# Designing a nanobody against 7,8-dihydroneopterin aldolase

Our target is 7,8-dihydroneopterin aldolase from Verrucomicrobiota.

Target sequence: MFSRKNRTADLILVEELELRSRIGITEEERAEPQRLTVSLELEPARSLSGLGDDLAATVDYFRVCEAVKQLAAERPRSLLETLAEEIAQLILGKFAVCGVTVEVRKYILPDTRWVAVRLRRPE

Starting nanobody, numbered sequentially along its chain: QVQLQESGGGLVQAGGSLRLSCAASGSNFRIKSTGWYRQAPGKQRELLASIFIRGSKLYADSVKDRFTISRDNAKNTVYLQINSLKPEDTAVYYCNSHIENAELYVDEYWGQGTQVTVSS

This is the structural model for those sequences.
Amino acid sequence: MFSRKNRTADLILVEELELRSRIGITEEERAEPQRLTVSLELEPARSLSGLGDDLAATVDYFRVCEAVKQLAAERPRSLLETLAEEIAQLILGKFAVCGVTVEVRKYILPDTRWVAVRLRRPE
Amino acid sequence: QVQLQESGGGLVQAGGSLRLSCAASGSNFRIKSTGWYRQAPGKQRELLASIFIRGSKLYADSVKDRFTISRDNAKNTVYLQINSLKPEDTAVYYCNSHIENAELYVDEYWGQGTQVTVSS
């Protein structure tokens, strides 16, 4: 097994994917889905060079987006941190990704454009 | 080539317990995640629990107080302990794993399923 961490990482980017999620500290907040966005930086386990125009050789970002949307919608959560962590674990666990940065934004507060949690895994 | 094989199903009386196993066999692979699903006749397959490469676990709300997922990395085996079984738990139970090969490709594998039948 050779070390993947010694390579210069290419990134696959997803910017502001729309999510609908029941999220918030109170039951009232969680009663209805609210709009969130998520931005992802995916570090592919394989180099992006030499793919031969083959979807199987890269990370299928369409399937990443579909899996993330489904995860966000399928159950309520209290904290953005919890959702962001679960997104990171899903991506690392189901795709050929060796690193991921996840930023989840919430648009509920009146005096700011958004609030967000950003985390990178592995740490 | 990797194969998944479930075991540990069977007939059990209500209130009983079973431990299901999902063993992966093959060479030069790494399990990135495993999920347990079930499907009763005429129903949609439902996800029950997942365990990820770093050890985090997720449970469906319907089973979180009765089912426990765990793994033994040395045996490439993931377990589902299913307690306080009810007739409604009767289903075929499947494991599903995302597995990385030596070339760093990640593919999805399903086992053939193991029947769990809970009688009153």

None of these binders has been made or tested, so every structure and outcome is a prediction.

## F52L/Y105E

We begin with F52L/Y105E, a far poorer predicted binder than the starting design, which remains the parent. In the parent, F52 in CDR2 rests on the target's helical Q89 and L90, while Y105 in CDR3 hydrogen-bonds to target R46 and lies against R46, A56 and A57. The variant cannot be placed reliably. Losing either ring could be responsible.

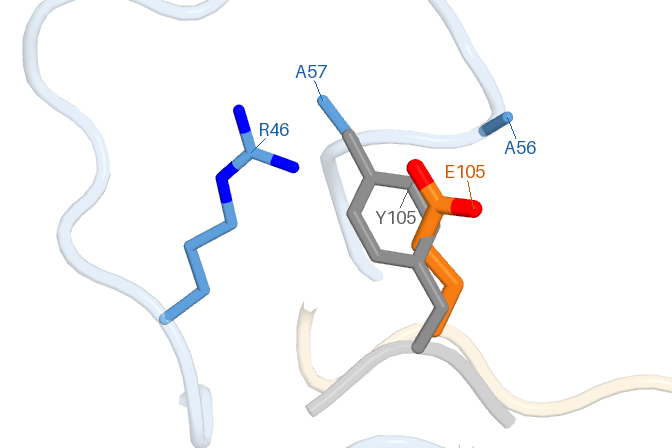
Y105E beside target R46, A56 and A57, with the old side chain gray, the new one orange and target residues blue. Only one of the repeated predictions is pictured each time, with dashes for its possible hydrogen bonds; the text goes by what most predictions agree on, which may be fewer bonds.

## S33Y/F52V/L58I/Y105K

With S33Y/F52V/L58I/Y105K, the modelled interaction gets much weaker, and no dependable pose emerges. The parent's S33, in CDR1, hydrogen-bonds to the backbone of target G93, and its L58 touches target E86. Tyrosine may crowd G93, and lysine brings positive charge toward target R46, but we cannot separate these mutations.

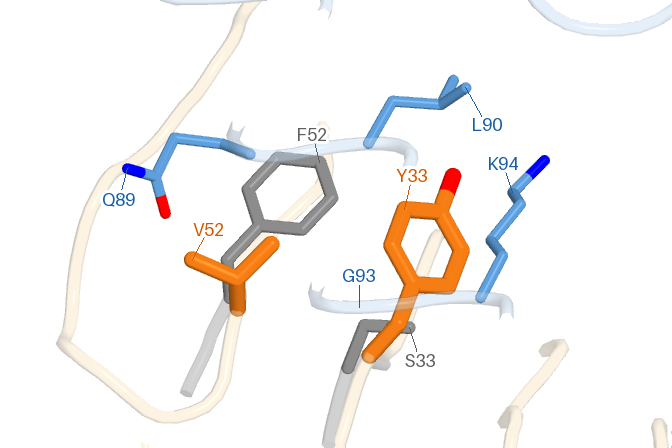
S33Y and F52V with target Q89, L90, G93 and K94.

## S56T/E100D

Next comes S56T/E100D, and predicted binding is far poorer. The parent's S56, in CDR2, only grazes target Q89, and its E100, in CDR3, has no lasting contact. Those contacts do not explain why such conservative mutations leave the pose uncertain.

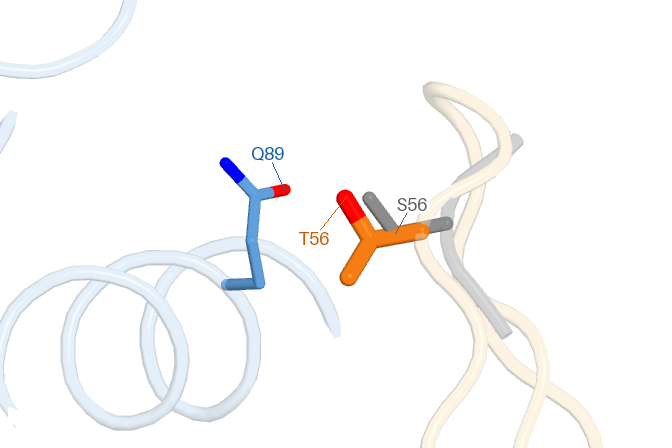
S56T beside target Q89.

## F52A/L58D

F52A/L58D also makes a much poorer predicted binder, without a trustworthy pose. Alanine removes the ring that covered target Q89 and L90, while aspartate puts an acid where leucine touched target E86. Lost packing and charge repulsion are both plausible causes.

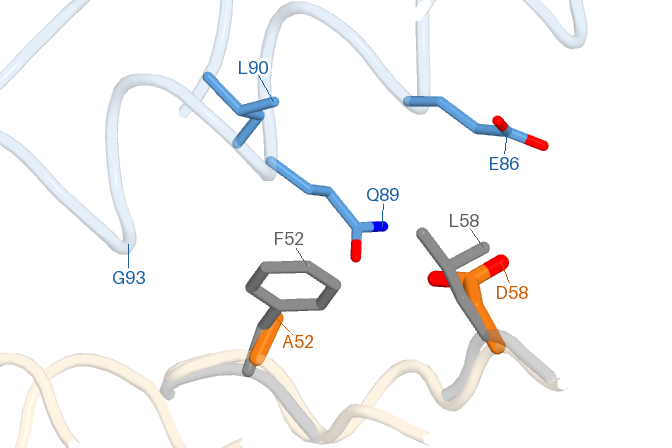
F52A and L58D laid onto the parent's pose, with target E86, Q89, L90 and G93.

## R30D/V106L

For R30D/V106L, the modelled interaction weakens sharply and the binding position becomes unclear. The parent's R30, in CDR1, has no persistent partner, whereas V106 in CDR3 nestles against the target's loop residues F95 and A96. Leucine may fit less well there, though the charge reversal could also matter.

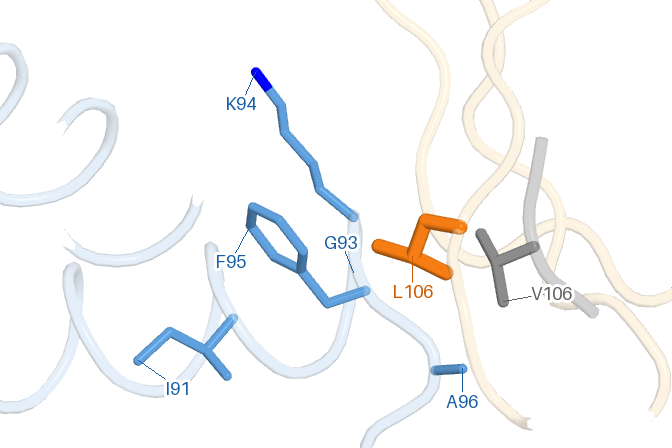
V106L laid onto the parent's pose, with target I91, G93, K94, F95 and A96.

## S33N/E103K/L104V/Y105F

Now take S33N/E103K/L104V/Y105F: a far poorer predicted binder, again without a settled pose. Besides altering the serine at target G93, it rewrites the CDR3 stretch around target R46. There, the parent's E103 makes a backbone hydrogen bond, L104 contacts A45 and R46, and Y105 adds its own bond. Lysine near arginine is one suspect among several.

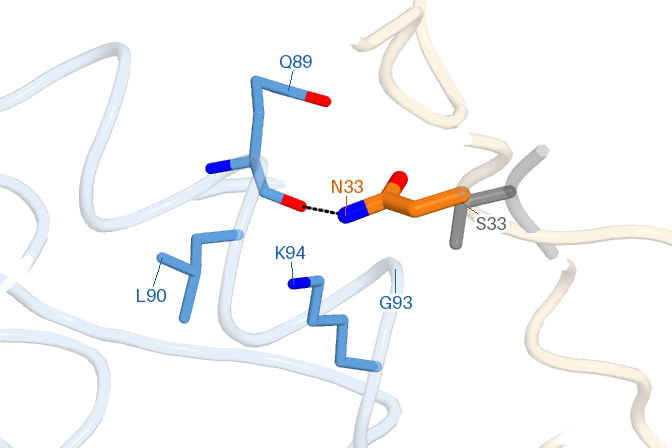
S33N with target Q89, L90, G93 and K94.

## K32W

K32W alone makes the modelled interaction much weaker. In the parent, this CDR1 lysine hydrogen-bonds to the backbone of target L92 and lies against G93, at the end of the helix. With tryptophan, no convincing pose is found. A broad, rigid ring probably cannot fit where the slender lysine does.

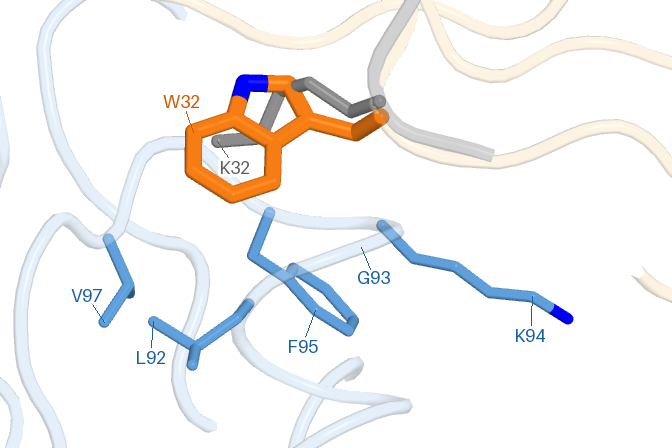
K32W laid onto the parent's pose, with target L92, G93, K94, F95 and V97.

## S33E/F52R/L58I/L104Q

Predicted binding is far poorer with S33E/F52R/L58I/L104Q, whose placement is also unreliable. Charges replace the serine at target G93 and the ring on Q89 and L90, while a polar amide replaces the leucine at A45 and R46. Burying these groups may be costly. We still have our original parent.

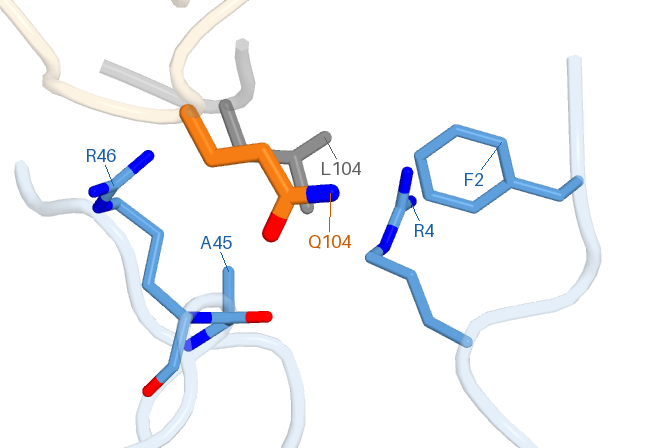
L104Q laid onto the parent's pose, with target F2, R4, A45 and R46.

## S56T

S56T by itself gives a better predicted binder and becomes the parent. Where serine only skimmed target Q89, threonine sits against it, presumably helped by the extra methyl group. Looking back, the loss with S56T/E100D now points to E100D, alone or in combination.

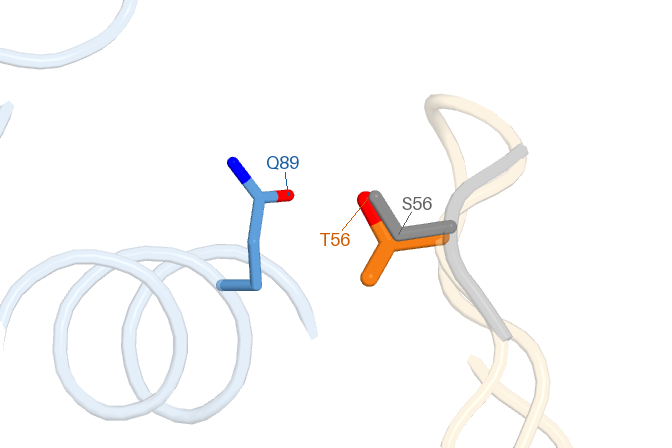
S56T next to target Q89.

## Y59S/Y105F

With Y59S/Y105F, the modelled interaction is essentially unchanged, so we keep the parent. Binder position 59, in CDR2, gives up a marginal touch on target R75. F105 loses the hydrogen bond to target R46 and the contact with A57, yet still covers R46 and A56. This suggests that the ring matters more than its hydroxyl.

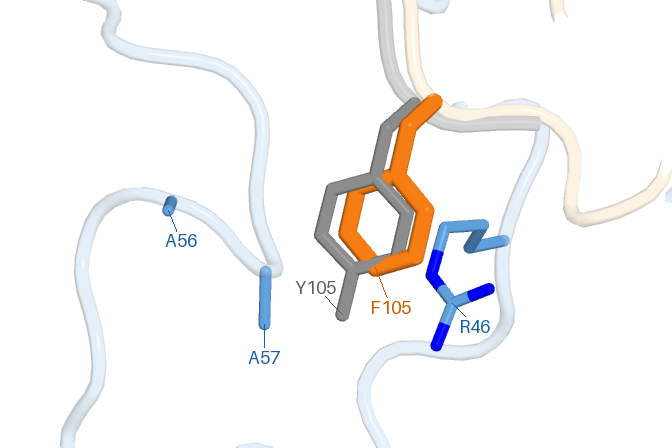
Y105F with target R46, A56 and A57.

## R30W/T56L

R30W/T56L is a far better predicted binder, and both mutations carry forward. In this parent, R30 sits near the like charge of target K5; tryptophan removes that pairing and lies against target M1 and F2. Leucine at 56 extends the contact from target Q89 to E86. Elsewhere, binder R54 settles against Q89, and binder E100 meets F2 and hydrogen-bonds to its backbone. Charge relief and broader packing may both contribute.

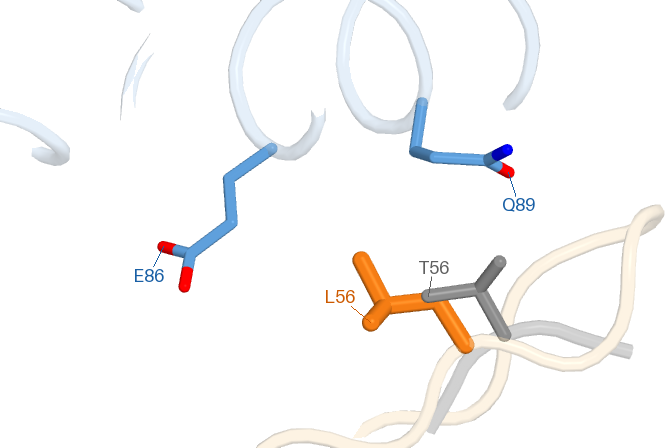
T56L with target E86 and Q89.

## S33Q/L104F

On this new parent, S33Q/L104F greatly weakens the modelled interaction. Glutamine touches target G93 and K94 but loses serine's backbone hydrogen bond. Phenylalanine keeps target A45, trading F2 and R46 for R4.

Binder E100 gains a salt bridge to R4, and binder K32 a hydrogen bond to the F95 backbone. However, W30 loses its contact with F2, E100 its bond to F2, and R54 its contact with Q89. The new polar contacts apparently cannot make up for the disturbed fit.

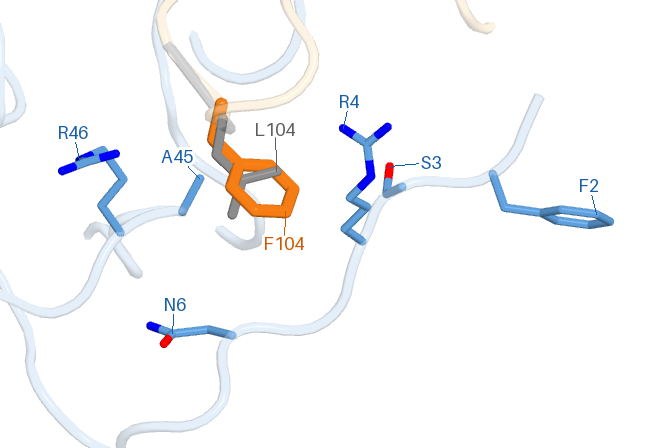
L104F with target F2, S3, R4, N6, A45 and R46.

## L104G/Y105L

L104G/Y105L yields a much poorer predicted binder. Leucine at 104 lay against target F2, A45 and R46; glycine merely brushes A45, R46 and A96. Leucine at 105 still touches R46 but loses the hydrogen bond and A56. Binder W30 also leaves target M1, and E100 leaves F2. Trimming these side chains may loosen the whole CDR3 loop.

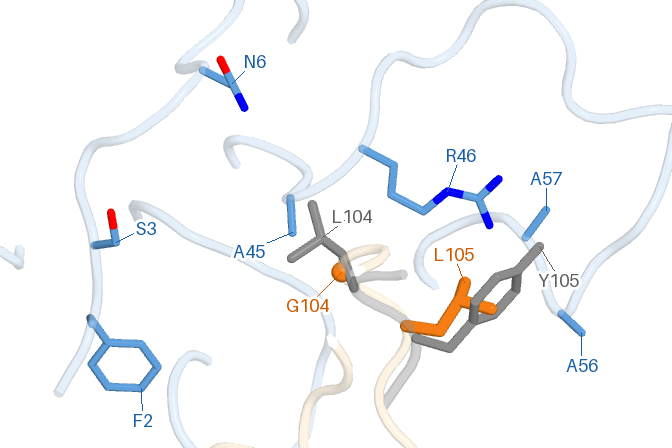
L104G and Y105L with target F2, S3, N6, A45, R46, A56 and A57.

## W30A/R54Q/L56F/E103Q

The modelled interaction gets stronger with W30A/R54Q/L56F/E103Q, which becomes our parent. In CDR2, R54 lay near the like charge of target R121. Neutral glutamine avoids that, hydrogen-bonds to Q89 and touches L92, which binder I53 now contacts too. F56 spreads across target E85, E86 and Q89.

Meanwhile, A30 gives up target M1 but keeps F2, and Q103 preserves the backbone bond to R46. Better coverage of the helix is a plausible explanation, although no single mutation can take the credit.

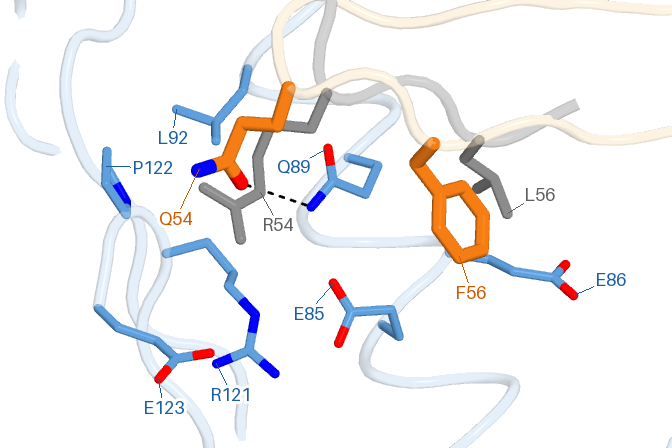
R54Q and L56F with target E85, E86, Q89, L92, R121, P122 and E123.

## Q54N/E100M/A102S/L104G

Q54N/E100M/A102S/L104G is a far poorer predicted binder. The shorter N54 keeps its bond to target Q89, but neither it nor I53 holds on to L92. In CDR3, S102 loses alanine's contact with target F2, and G104 gives up leucine's packing against F2, A45 and R46. Position 100 stays peripheral. Binder F52 gains target G93, apparently too little to offset the lost nonpolar contacts.

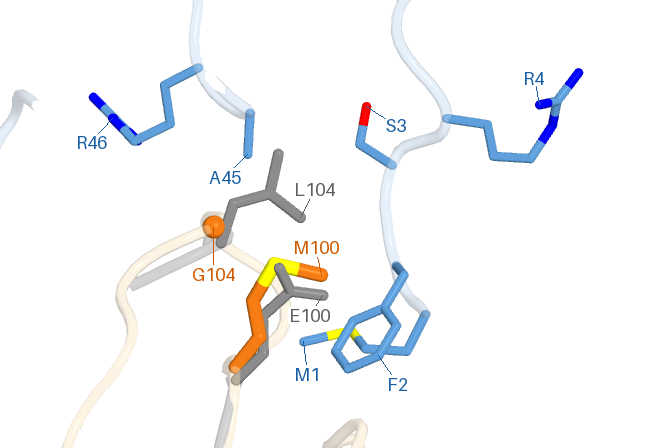
L104G and E100M with target M1, F2, S3, R4, A45 and R46.

## N28L/S33Y/I53Y/Y105W

With N28L/S33Y/I53Y/Y105W, the modelled interaction becomes much weaker, and no credible pose remains. The parent's N28, in CDR1, only skims target F2. The other mutations add bulk at established contacts: target G93, L92 and the patch around R46. Crowding seems likely, though we cannot say where.

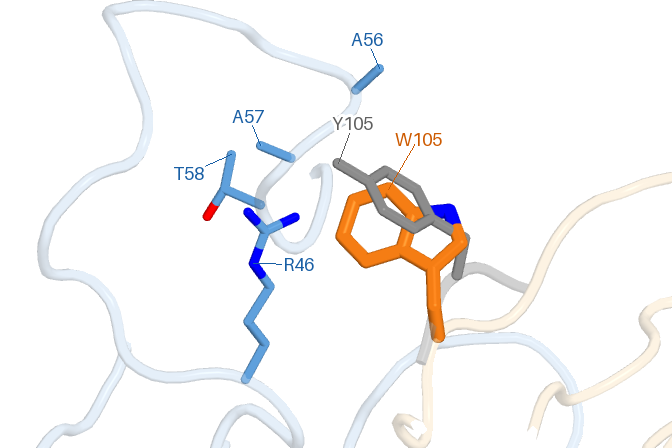
Y105W with target R46, A56, A57 and T58.

## K32R/F56L/E100Y/Y105T

K32R/F56L/E100Y/Y105T leaves us with a much poorer predicted binder. Arginine preserves lysine's contacts with target L92 and G93, and Y100 gains A96. But L56 no longer reaches target E85, and T105 abandons R46 and A57, only grazing A56. The pose shifts, costing binder I53 its contact with L92 and Q103 its bond to R46. Since leucine at 56 served in an earlier parent, losing the ring at 105 is the likelier cause.

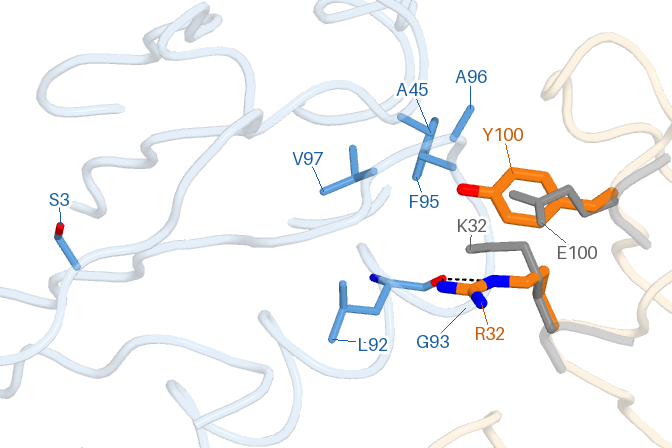
K32R and E100Y with target S3, A45, L92, G93, F95, A96 and V97.

## F52L

With F52L alone, the modelled interaction gets far weaker. Leucine keeps target Q89 and picks up G93, but loses L90. Binder Q54 also loses its hydrogen bond to Q89 and its contact with L92. This time the mutation is isolated, and it suggests that the ring both covers the helix and helps position the rest of CDR2.

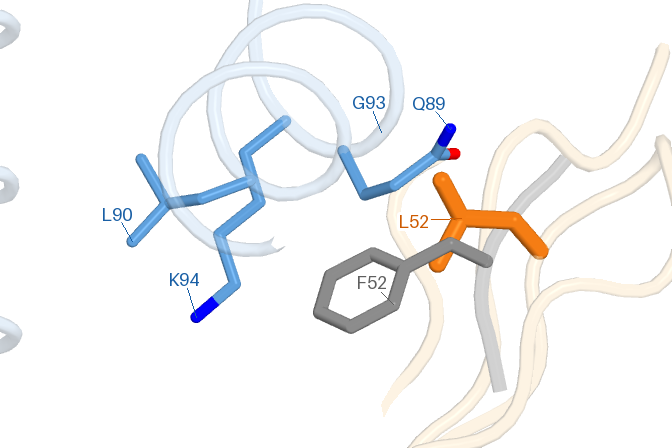
F52L with target Q89, L90, G93 and K94.

## The resulting nanobody

The best design comes from W30A/R54Q/L56F/E103Q and differs from the start by R30A/R54Q/S56F/E103Q. It is a far better predicted binder than the starting nanobody, with a confidently modelled interface.

Its sequence: QVQLQESGGGLVQAGGSLRLSCAASGSNFAIKSTGWYRQAPGKQRELLASIFIQGFKLYADSVKDRFTISRDNAKNTVYLQINSLKPEDTAVYYCNSHIENAQLYVDEYWGQGTQVTVSS

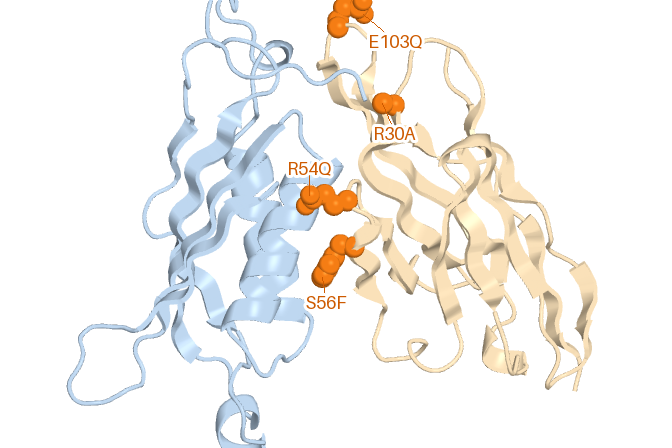
The whole complex, with the target pale blue, the binder pale orange and side chains that differ from the start as orange spheres.

## What this target wants

The predictions favor broad coverage of the target helix from E85 to K94. Binder F52 on Q89 and L90 is the clearest requirement, since even leucine falls short. Position 56 favors more than serine, with phenylalanine reaching furthest, while I53 and a neutral Q54 cover L92 and L58 meets E86. At the helix end, keep a slender K32 and a small S33 to hydrogen-bond to the target backbone.

In CDR3, the predictions favor leucine at 104 against target F2, A45 and R46, and tyrosine or phenylalanine at 105 over R46 and A56. Binder H98 on K94, A102 on F2 and V106 on F95 and A96 complete the surface. Much of this evidence comes from combined mutations, so individual preferences are tentative.

Avoid tryptophan at 32, added bulk at 33, glycine at 104 and loss of the ring at 52 or 105. The better predicted binders also shed the positive charges at 30 and 54, near target K5 and R121.